Nanobody Design Against the Molybdopterin Synthase Catalytic Subunit

The target is the molybdopterin synthase catalytic subunit from Gammaproteobacteria.

Target sequence: MSNKTPTENIKISIQKSDFSIEKENNFLSNQAPETGAVVTFTGRVREFSEQPDVTGLFLEHYPGMTEKSLKRIIEQAQQRWDIQRISVIHRIGSLAVEDQIVFVGVSSAHREAAFEAARYIMDYLKTEAPFWKKEITRSGEHWVEAREKDQTARARWSAPD

Starting nanobody, numbered sequentially along its chain: QVQLVETGGGLVQAGGSLRLSCAASGNTFGIAAMGWYRQAPGKQRELVAAITSKGITDYADSVQGRFTISRDNAKNAVYLQMNSLTPEDTAVYFCNALQLIPRPDEGPKHYWGQGTQVTVSS

In silico complex, binder last:
């Protein structure tokens, strides 16, 4: 079987609806006898302990811009690591505490490639992807400014473990 | 409410240039991004170029290096300089703006212009 990664082995979705982790795991490994590793990450809306009245988030994107940026980083990951399949789903709209926000999944013959590619994609989503975030509280709503701290943290997180 | 007015479309020969302009009027507070989309007959509308209020830009692969988007925040206007045009660039071009807070207690809104035709002849 060719090791080329046709577009049907890559799933990118920006969506309001929830997603199934099981369905995405199946996409990554179904009928793939050469797959030795599947690495997945799921981001969730978390209650902030220092602001206990936070009840949710609202996420917005700019259609086309965000999708293209994701495609570019996935192509860069495919050039750097031997990857079989990739699934990236990012939600938008209103999300409550404990809701799933984002899924990143990578399959590969080798576990190290799967881990590194998944981390690479996740770090991009956290720092570069064009999303706007509104925090929702019992007392009101406010749009969160992009923070310089997130850019600095990306550099630190690139260090070897 | 935001109104968007596009100007600058028209007929041009292959290899030529056009400059599109889009001005936003009305309640323009909180416009976070503006951009240009296009729609050719029988195709879905696609992003051509976008620019955020902080100047971050992005382009469709097919126009990278040929088109340049710019923004005048004081005038709430966006511009698209289109060079080296080909017949594949023929489409209706639509201006879009994303406003995060259109009114108190309203969520974000996308606004669209009526579109301007760009036709590139061979």
């Amino acid at each position: 079987m060719s090791n080329k990664t046709p577009t049907e082995n890559i799933k990118i979705s920006i969506q309001k609806s929830d997603f199934s982790i099981e369905k995405e795991n199946n996409f990554l490994s179904n009928q793939a006898p050469e797959t030795g590793a599947v690495v997945t990450f799921t981001g969730r809306v978390r209650e902030f302990s220092e602001q206990p009245d936070v009840t949710g988030l609202f996420l917005e994107h700019y259609p086309g811009m965000t999708e293209k940026s994701l495609k570019r980083i996935i192509e860069q990951a495919q050039q750097r690591w031997d990857i079989q399949r990739i699934s990236v789903i990012h939600r938008i709209g209103s999300l409550a505490v404990e809701d799933q926000i984002v899924f990143v999944g990578v399959s590969s013959a080798h576990r190290e490639a799967a881990f590194e590619a998944a981390r690479y994609i996740m770090d991009y989503l956290k720092t570069e992807a064009p999303f706007w975030k509104k925090e929702i509280t019992r007392s009101g709503e406010h749009w969160v400014e992009a923070r310089e701290k997130d850019q600095t943290a990306r550099a630190r997180w690139s260090a070897p473990d | 409410q935001v109104q968007l007015v596009e100007t600058g479309g028209g007929l041009v020969q292959a290899g030529g240039s056009l400059r599109l302009s889009c001005a936003a009027s009305g309640n323009t507070f909180g416009i976070a991004a503006m951009g240009w989309y296009r729609q050719a007959p029988g195709k879905q509308r696609e992003l051509v170029a976008a620019i955020t209020s902080k100047g971050i830009t992005d382009y469709a692969d097919s126009v990278q290096g040929r088109f340049t988007i710019s923004r005048d925040n004081a005038k709430n206007a966006v511009y698209l300089q289109m060079n080296s045009l080909t017949p594949e660039d023929t489409a209706v071009y639509f201006c879009n703006a994303l406003q995060l807070i259109p009114r108190p207690d309203e969520g974000p809104k996308h606004y669209w212009g009526q579109g301007t035709q760009v036709t590139v002849s061979s």

Nothing was tested at the bench; every structure and every effect on binding is a model's prediction.

1. What happens with phenylalanine in place of the nanobody's Ala32 (CDR1) and histidine in place of Tyr59 (CDR2)? The mutant is a poorer predicted binder and is dropped. Neither it nor the starting nanobody docks convincingly, so contacts cannot explain the difference.

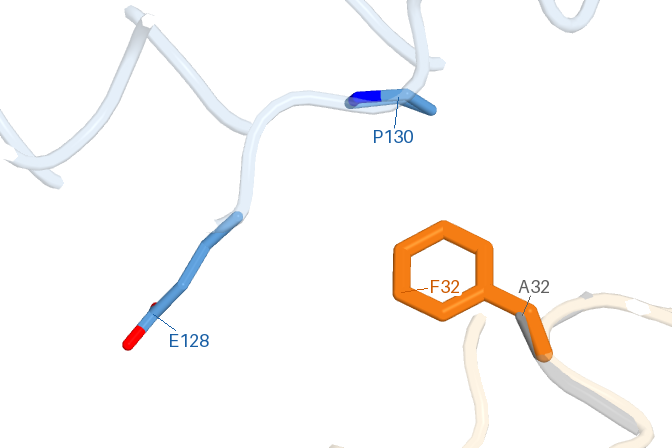
Phenylalanine in place of Ala32 with target Glu128 and Pro130, the old binder overlaid on the new pose (old side chain gray, new orange, target blue). Only one of the repeated predictions is pictured each time, with dashes for its possible hydrogen bonds; the discussion ignores those that don't recur across predictions.

2. How does CDR3 respond to isoleucine in place of Leu98 and methionine in place of Ile101? These swaps are predicted to be harmful and are discarded. Both positions stay hydrophobic, but without a reliable pose the cause is unclear.

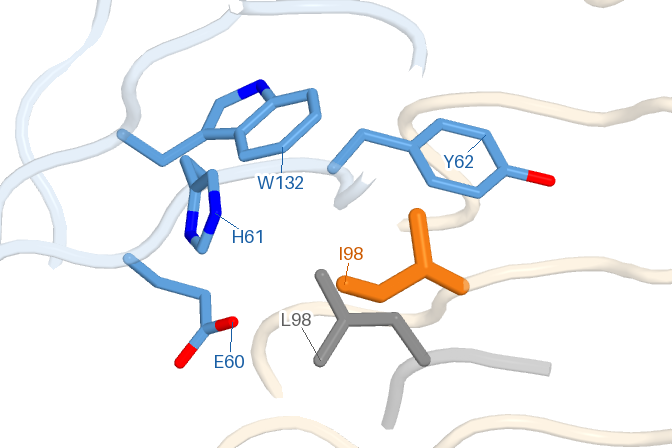
Isoleucine in place of Leu98, with target Glu60, His61, Tyr62 and Trp132.

3. What about phenylalanine in place of Leu100, also in CDR3? The swap is predicted to be deleterious, so the parent sequence stands. Again, there is no dependable pose to interpret.

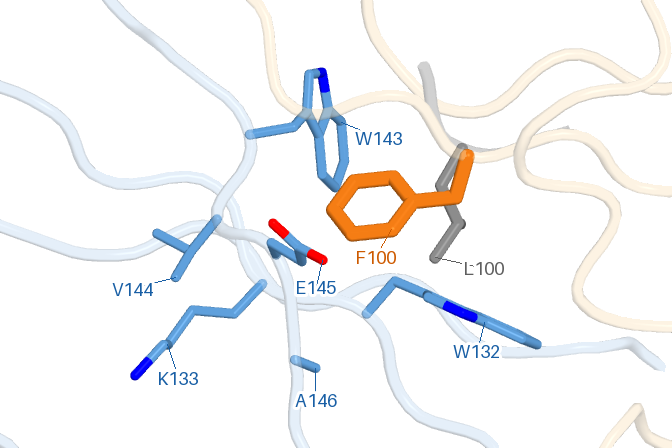
Phenylalanine in place of Leu100 with target Trp132, Trp143 and Glu145, the old binder overlaid on the new pose.

4. What follows from glutamate in place of Asp58 (CDR2) and phenylalanine in place of Leu98? This is a far better predicted binder and becomes the parent sequence. A credible pose emerges: Glu58 lies against target Met65 and forms a salt bridge with target Arg72, while Phe98 meets target Tyr62 and Trp132. Glutamate's longer reach and the meeting of aromatic rings may both help.

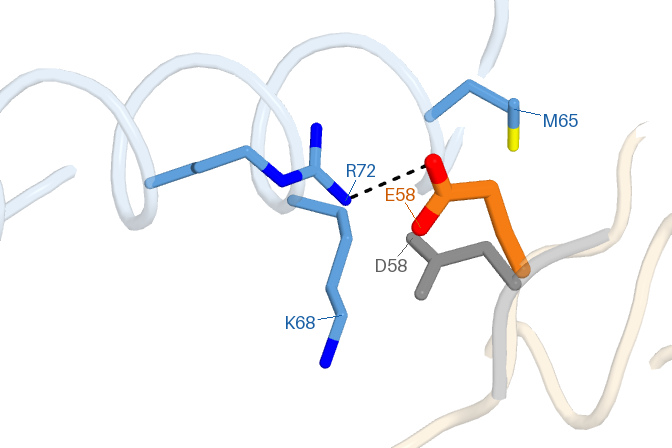
Glutamate in place of Asp58 with target Met65, Lys68 and Arg72, the old binder overlaid on the new pose.

5. What does alanine in place of Pro108 do in CDR3? It is predicted to be highly beneficial and is carried forward. Proline touched target Glu60, Trp132 and Trp143; alanine keeps only Glu60. The pose shifts, bringing nanobody Ala32 and Ala33 onto target Trp132 and framework Tyr37 onto target Tyr62, while Tyr59 and Asp61 lose bonds to target Lys68 and Lys71, respectively. Removing the rigid proline may let the nanobody settle better on the aromatic surface.

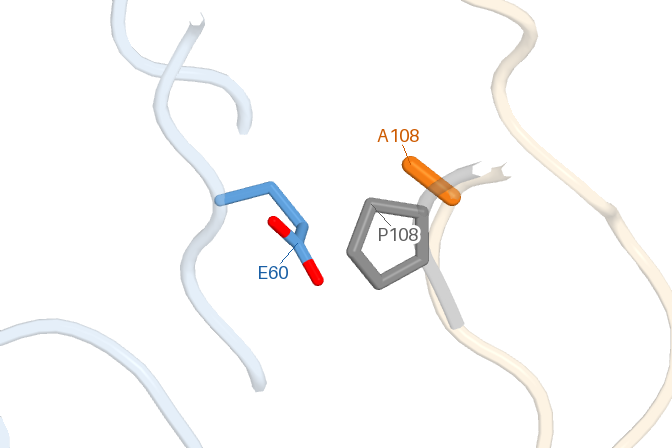
Alanine in place of Pro108 with target Glu60, the old binder overlaid on the new pose.

6. What comes of valine in place of Ile101 and lysine in place of Glu106? The CDR3 pair is predicted to be neutral and is not kept. Position 101 retains its backbone hydrogen bond to target Trp143 and adds one to target Lys134, which position 106 still bonds too. Reliance on the backbone may explain why even a charge reversal is tolerated.

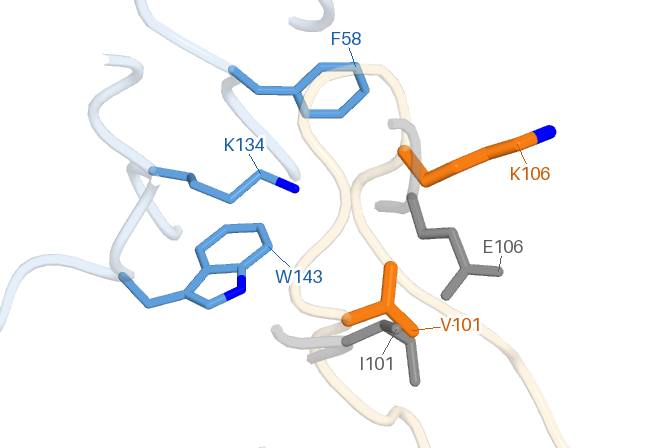
Valine in place of Ile101 and lysine in place of Glu106, with target Phe58, Lys134 and Trp143.

7. How does proline in place of Ala32 fare? It is predicted to be harmless but offers no gain, leaving the parent sequence unchanged. Either nonpolar side chain rests on target Trp132.

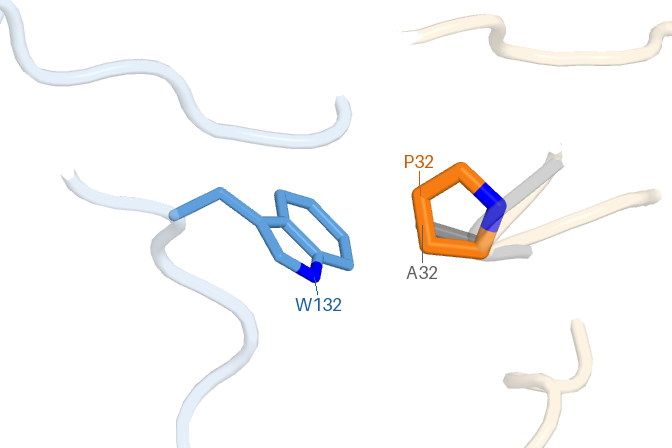
Proline in place of Ala32, with target Trp132.

8. What is the effect of valine in place of Ile56 in CDR2? Predicted binding is about the same, and Ile56 stays. Both residues lean on target Glu128, so isoleucine's extra carbon appears dispensable.

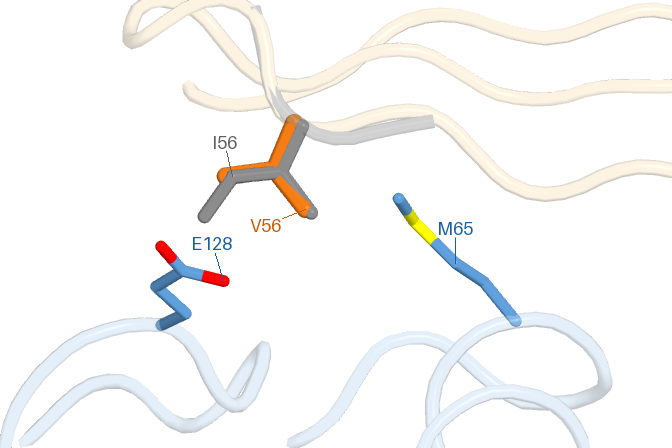
Valine in place of Ile56, with target Met65 and Glu128.

9. How does the nanobody take proline in place of Leu100? The swap is predicted to be very harmful and is rejected. Proline keeps leucine's contacts with target Trp132 and Trp143 and adds a backbone hydrogen bond to the latter. However, nanobody Ile101 and Arg103 lose their backbone bonds to target Trp143 and Lys134, respectively, suggesting that proline pulls the loop out of line with the target's strands.

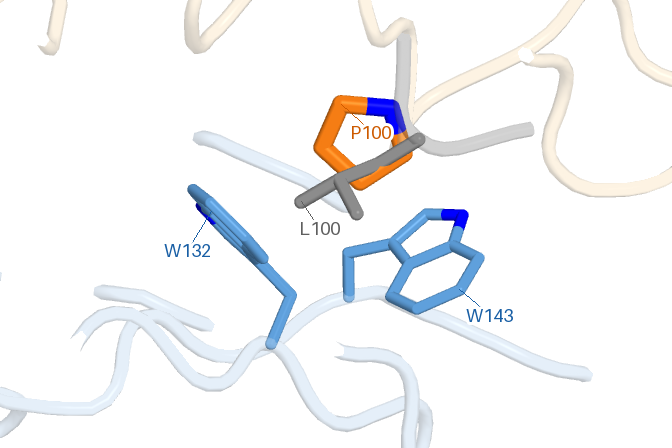
Proline in place of Leu100, with target Trp132 and Trp143.

10. What results from tyrosine in place of Thr52 (CDR2) and tryptophan in place of Glu106? A much poorer predicted binder results, and it is set aside. Tyr52 extends threonine's contact with target Met65 to target Tyr62 and Pro130. Trp106 trades a backbone bond to target Lys134 for packing against it and target Glu141. Meanwhile, nanobody Ala33 leaves target Trp132, and Tyr37 leaves target Tyr62. Either large ring may be disturbing the fit.

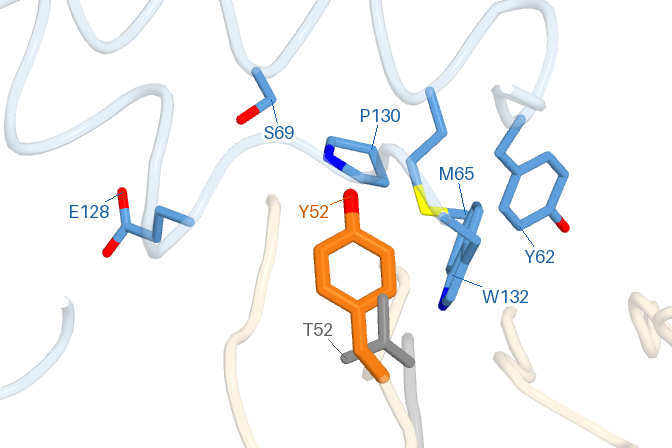
Tyrosine in place of Thr52, with target Tyr62, Met65 and Pro130.

11. And leucine in place of Met34, in CDR1? This swap is predicted to be neutral and is not adopted. Both residues only graze target Tyr62, so little at the interface seems to depend on the choice.

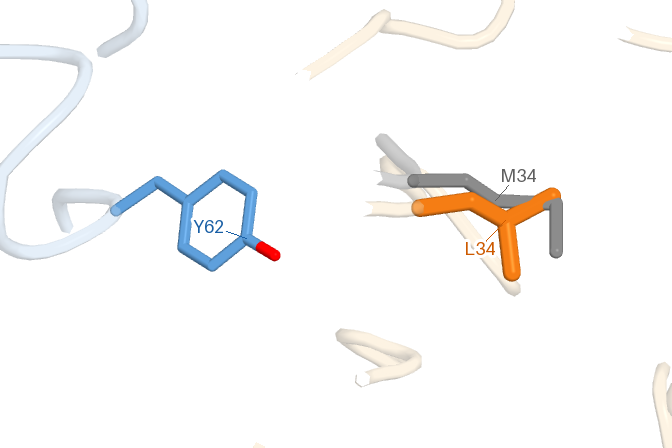
Leucine in place of Met34, with target Tyr62.

12. What happens with lysine in place of Tyr59 and phenylalanine in place of Asn96 (CDR3)? The pair is predicted to be deleterious and is dropped. Position 59 only brushes target Lys68 either way. Phe96 still touches target Tyr62 but cannot supply asparagine's hydrogen bond. Nanobody Tyr37 and His110 bond to that tyrosine instead, while Ala33 loses both it and target Trp132. Crowding is plausible, though Lys59 may share responsibility.

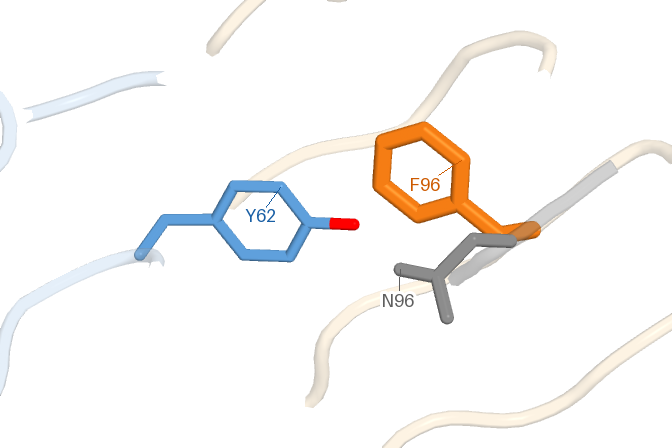
Phenylalanine in place of Asn96, with target Tyr62.

13. What do leucine in place of Gly30 (CDR1) and threonine in place of Ser53 (CDR2) bring? They are predicted to be helpful, and both join the parent sequence. Glycine made no lasting contact, whereas Leu30 lies against target Trp143, Glu145 and Ala146. Position 53 has no stable partner before or after. The added hydrophobic cover is the likelier cause, though neither swap is tested alone.

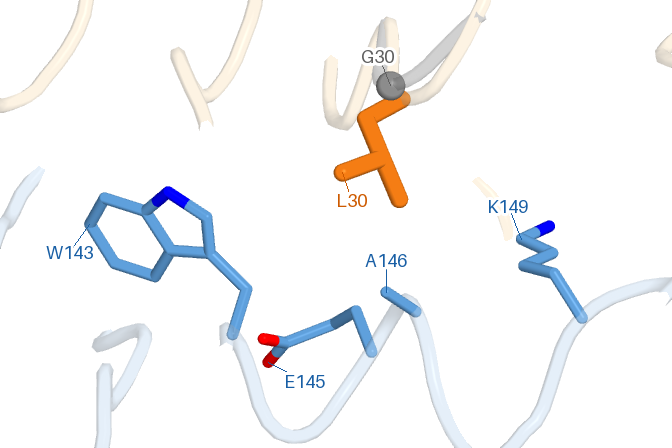
Leucine in place of Gly30 with target Trp143, Glu145 and Ala146, the old binder overlaid on the new pose.

14. How does a mutant with arginine in place of Gly35 (CDR1) and threonine in place of Asp105 (CDR3) behave? It is a far poorer predicted binder and is discarded. Gly35 just skimmed target Tyr62, and Asp105 made a backbone bond to target Glu141; now no trustworthy pose remains. Arginine may be too large for glycine's spot, but the swaps cannot be separated.

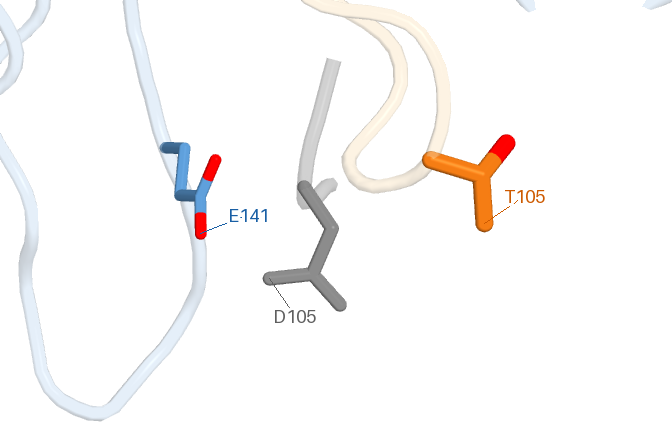
Threonine in place of Asp105 with target Glu141, the mutant overlaid on the earlier pose.

15. What about alanine in place of Thr57 (CDR2) and glycine in place of Asp105? Together they are predicted to be beneficial, and they enter the parent sequence. Ala57 gives up faint contacts with target Met65 and Arg72. Gly105 keeps the backbone bond to target Glu141 while removing a nearby negative charge. Nanobody Pro104 now touches that glutamate, and Ile101 gains a backbone bond to target Lys134. Less repulsion and a more flexible loop may contribute, as may Ala57.

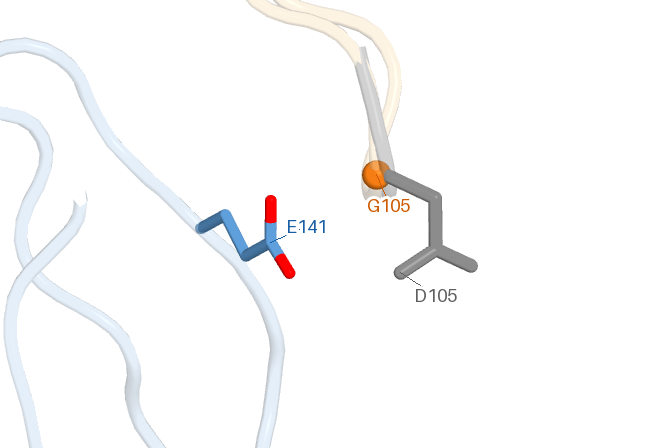
Glycine in place of Asp105, with target Glu141.

16. What follows from isoleucine in place of Ala32 and tryptophan in place of Phe98? The swaps are predicted to be neutral and are not retained. Ile32 stays on target Trp132 and reaches target Glu145. Trp98 keeps target Tyr62 and Trp132, adds target Glu60, His61 and Pro63, and hydrogen-bonds to the His61 backbone. These gains may be offset as nanobody Ala33 loses target Trp132 and Ile101 loses its bond to target Lys134.

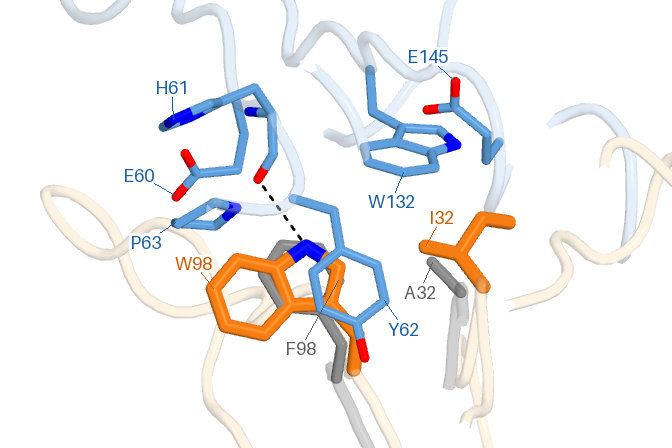
Tryptophan in place of Phe98 and isoleucine in place of Ala32, with target Glu60, His61, Tyr62, Pro63, Trp132 and Glu145.

The best design is mutant 15, a far better predicted binder than the start, with a confidently modelled interface. It carries the new residues Leu30, Thr53, Ala57, Glu58, Phe98, Gly105 and Ala108.

Final sequence: QVQLVETGGGLVQAGGSLRLSCAASGNTFLIAAMGWYRQAPGKQRELVAAITTKGIAEYADSVQGRFTISRDNAKNAVYLQMNSLTPEDTAVYFCNAFQLIPRPGEGAKHYWGQGTQVTVSS

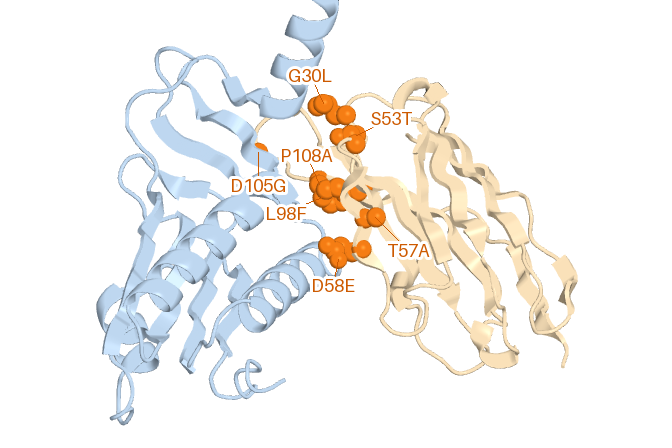
The final complex, with the target pale blue, the nanobody pale orange and side chains that differ from the start as orange spheres.

For this target, the predictions favor covering its Tyr62, Trp132 and Trp143 with an aromatic ring at nanobody position 98, leucines at 30 and 100, and compact nonpolar residues at 32 and 33. Nanobody Tyr37 and Asn96 supply hydrogen bonds to target Tyr62. Acidic side chains suit the target's basic helix, with nanobody Glu58 pairing with its Arg72 and Asp61 with its Lys68.

The predictions also favor a CDR3 whose backbone can bond to target Lys134, Glu141 and Trp143, with alanine at 108 and a small, uncharged residue at 105. They argue against proline at 100 or 108 and, less certainly because those swaps came in pairs, against bulky residues at 35, 52, 96 and 106.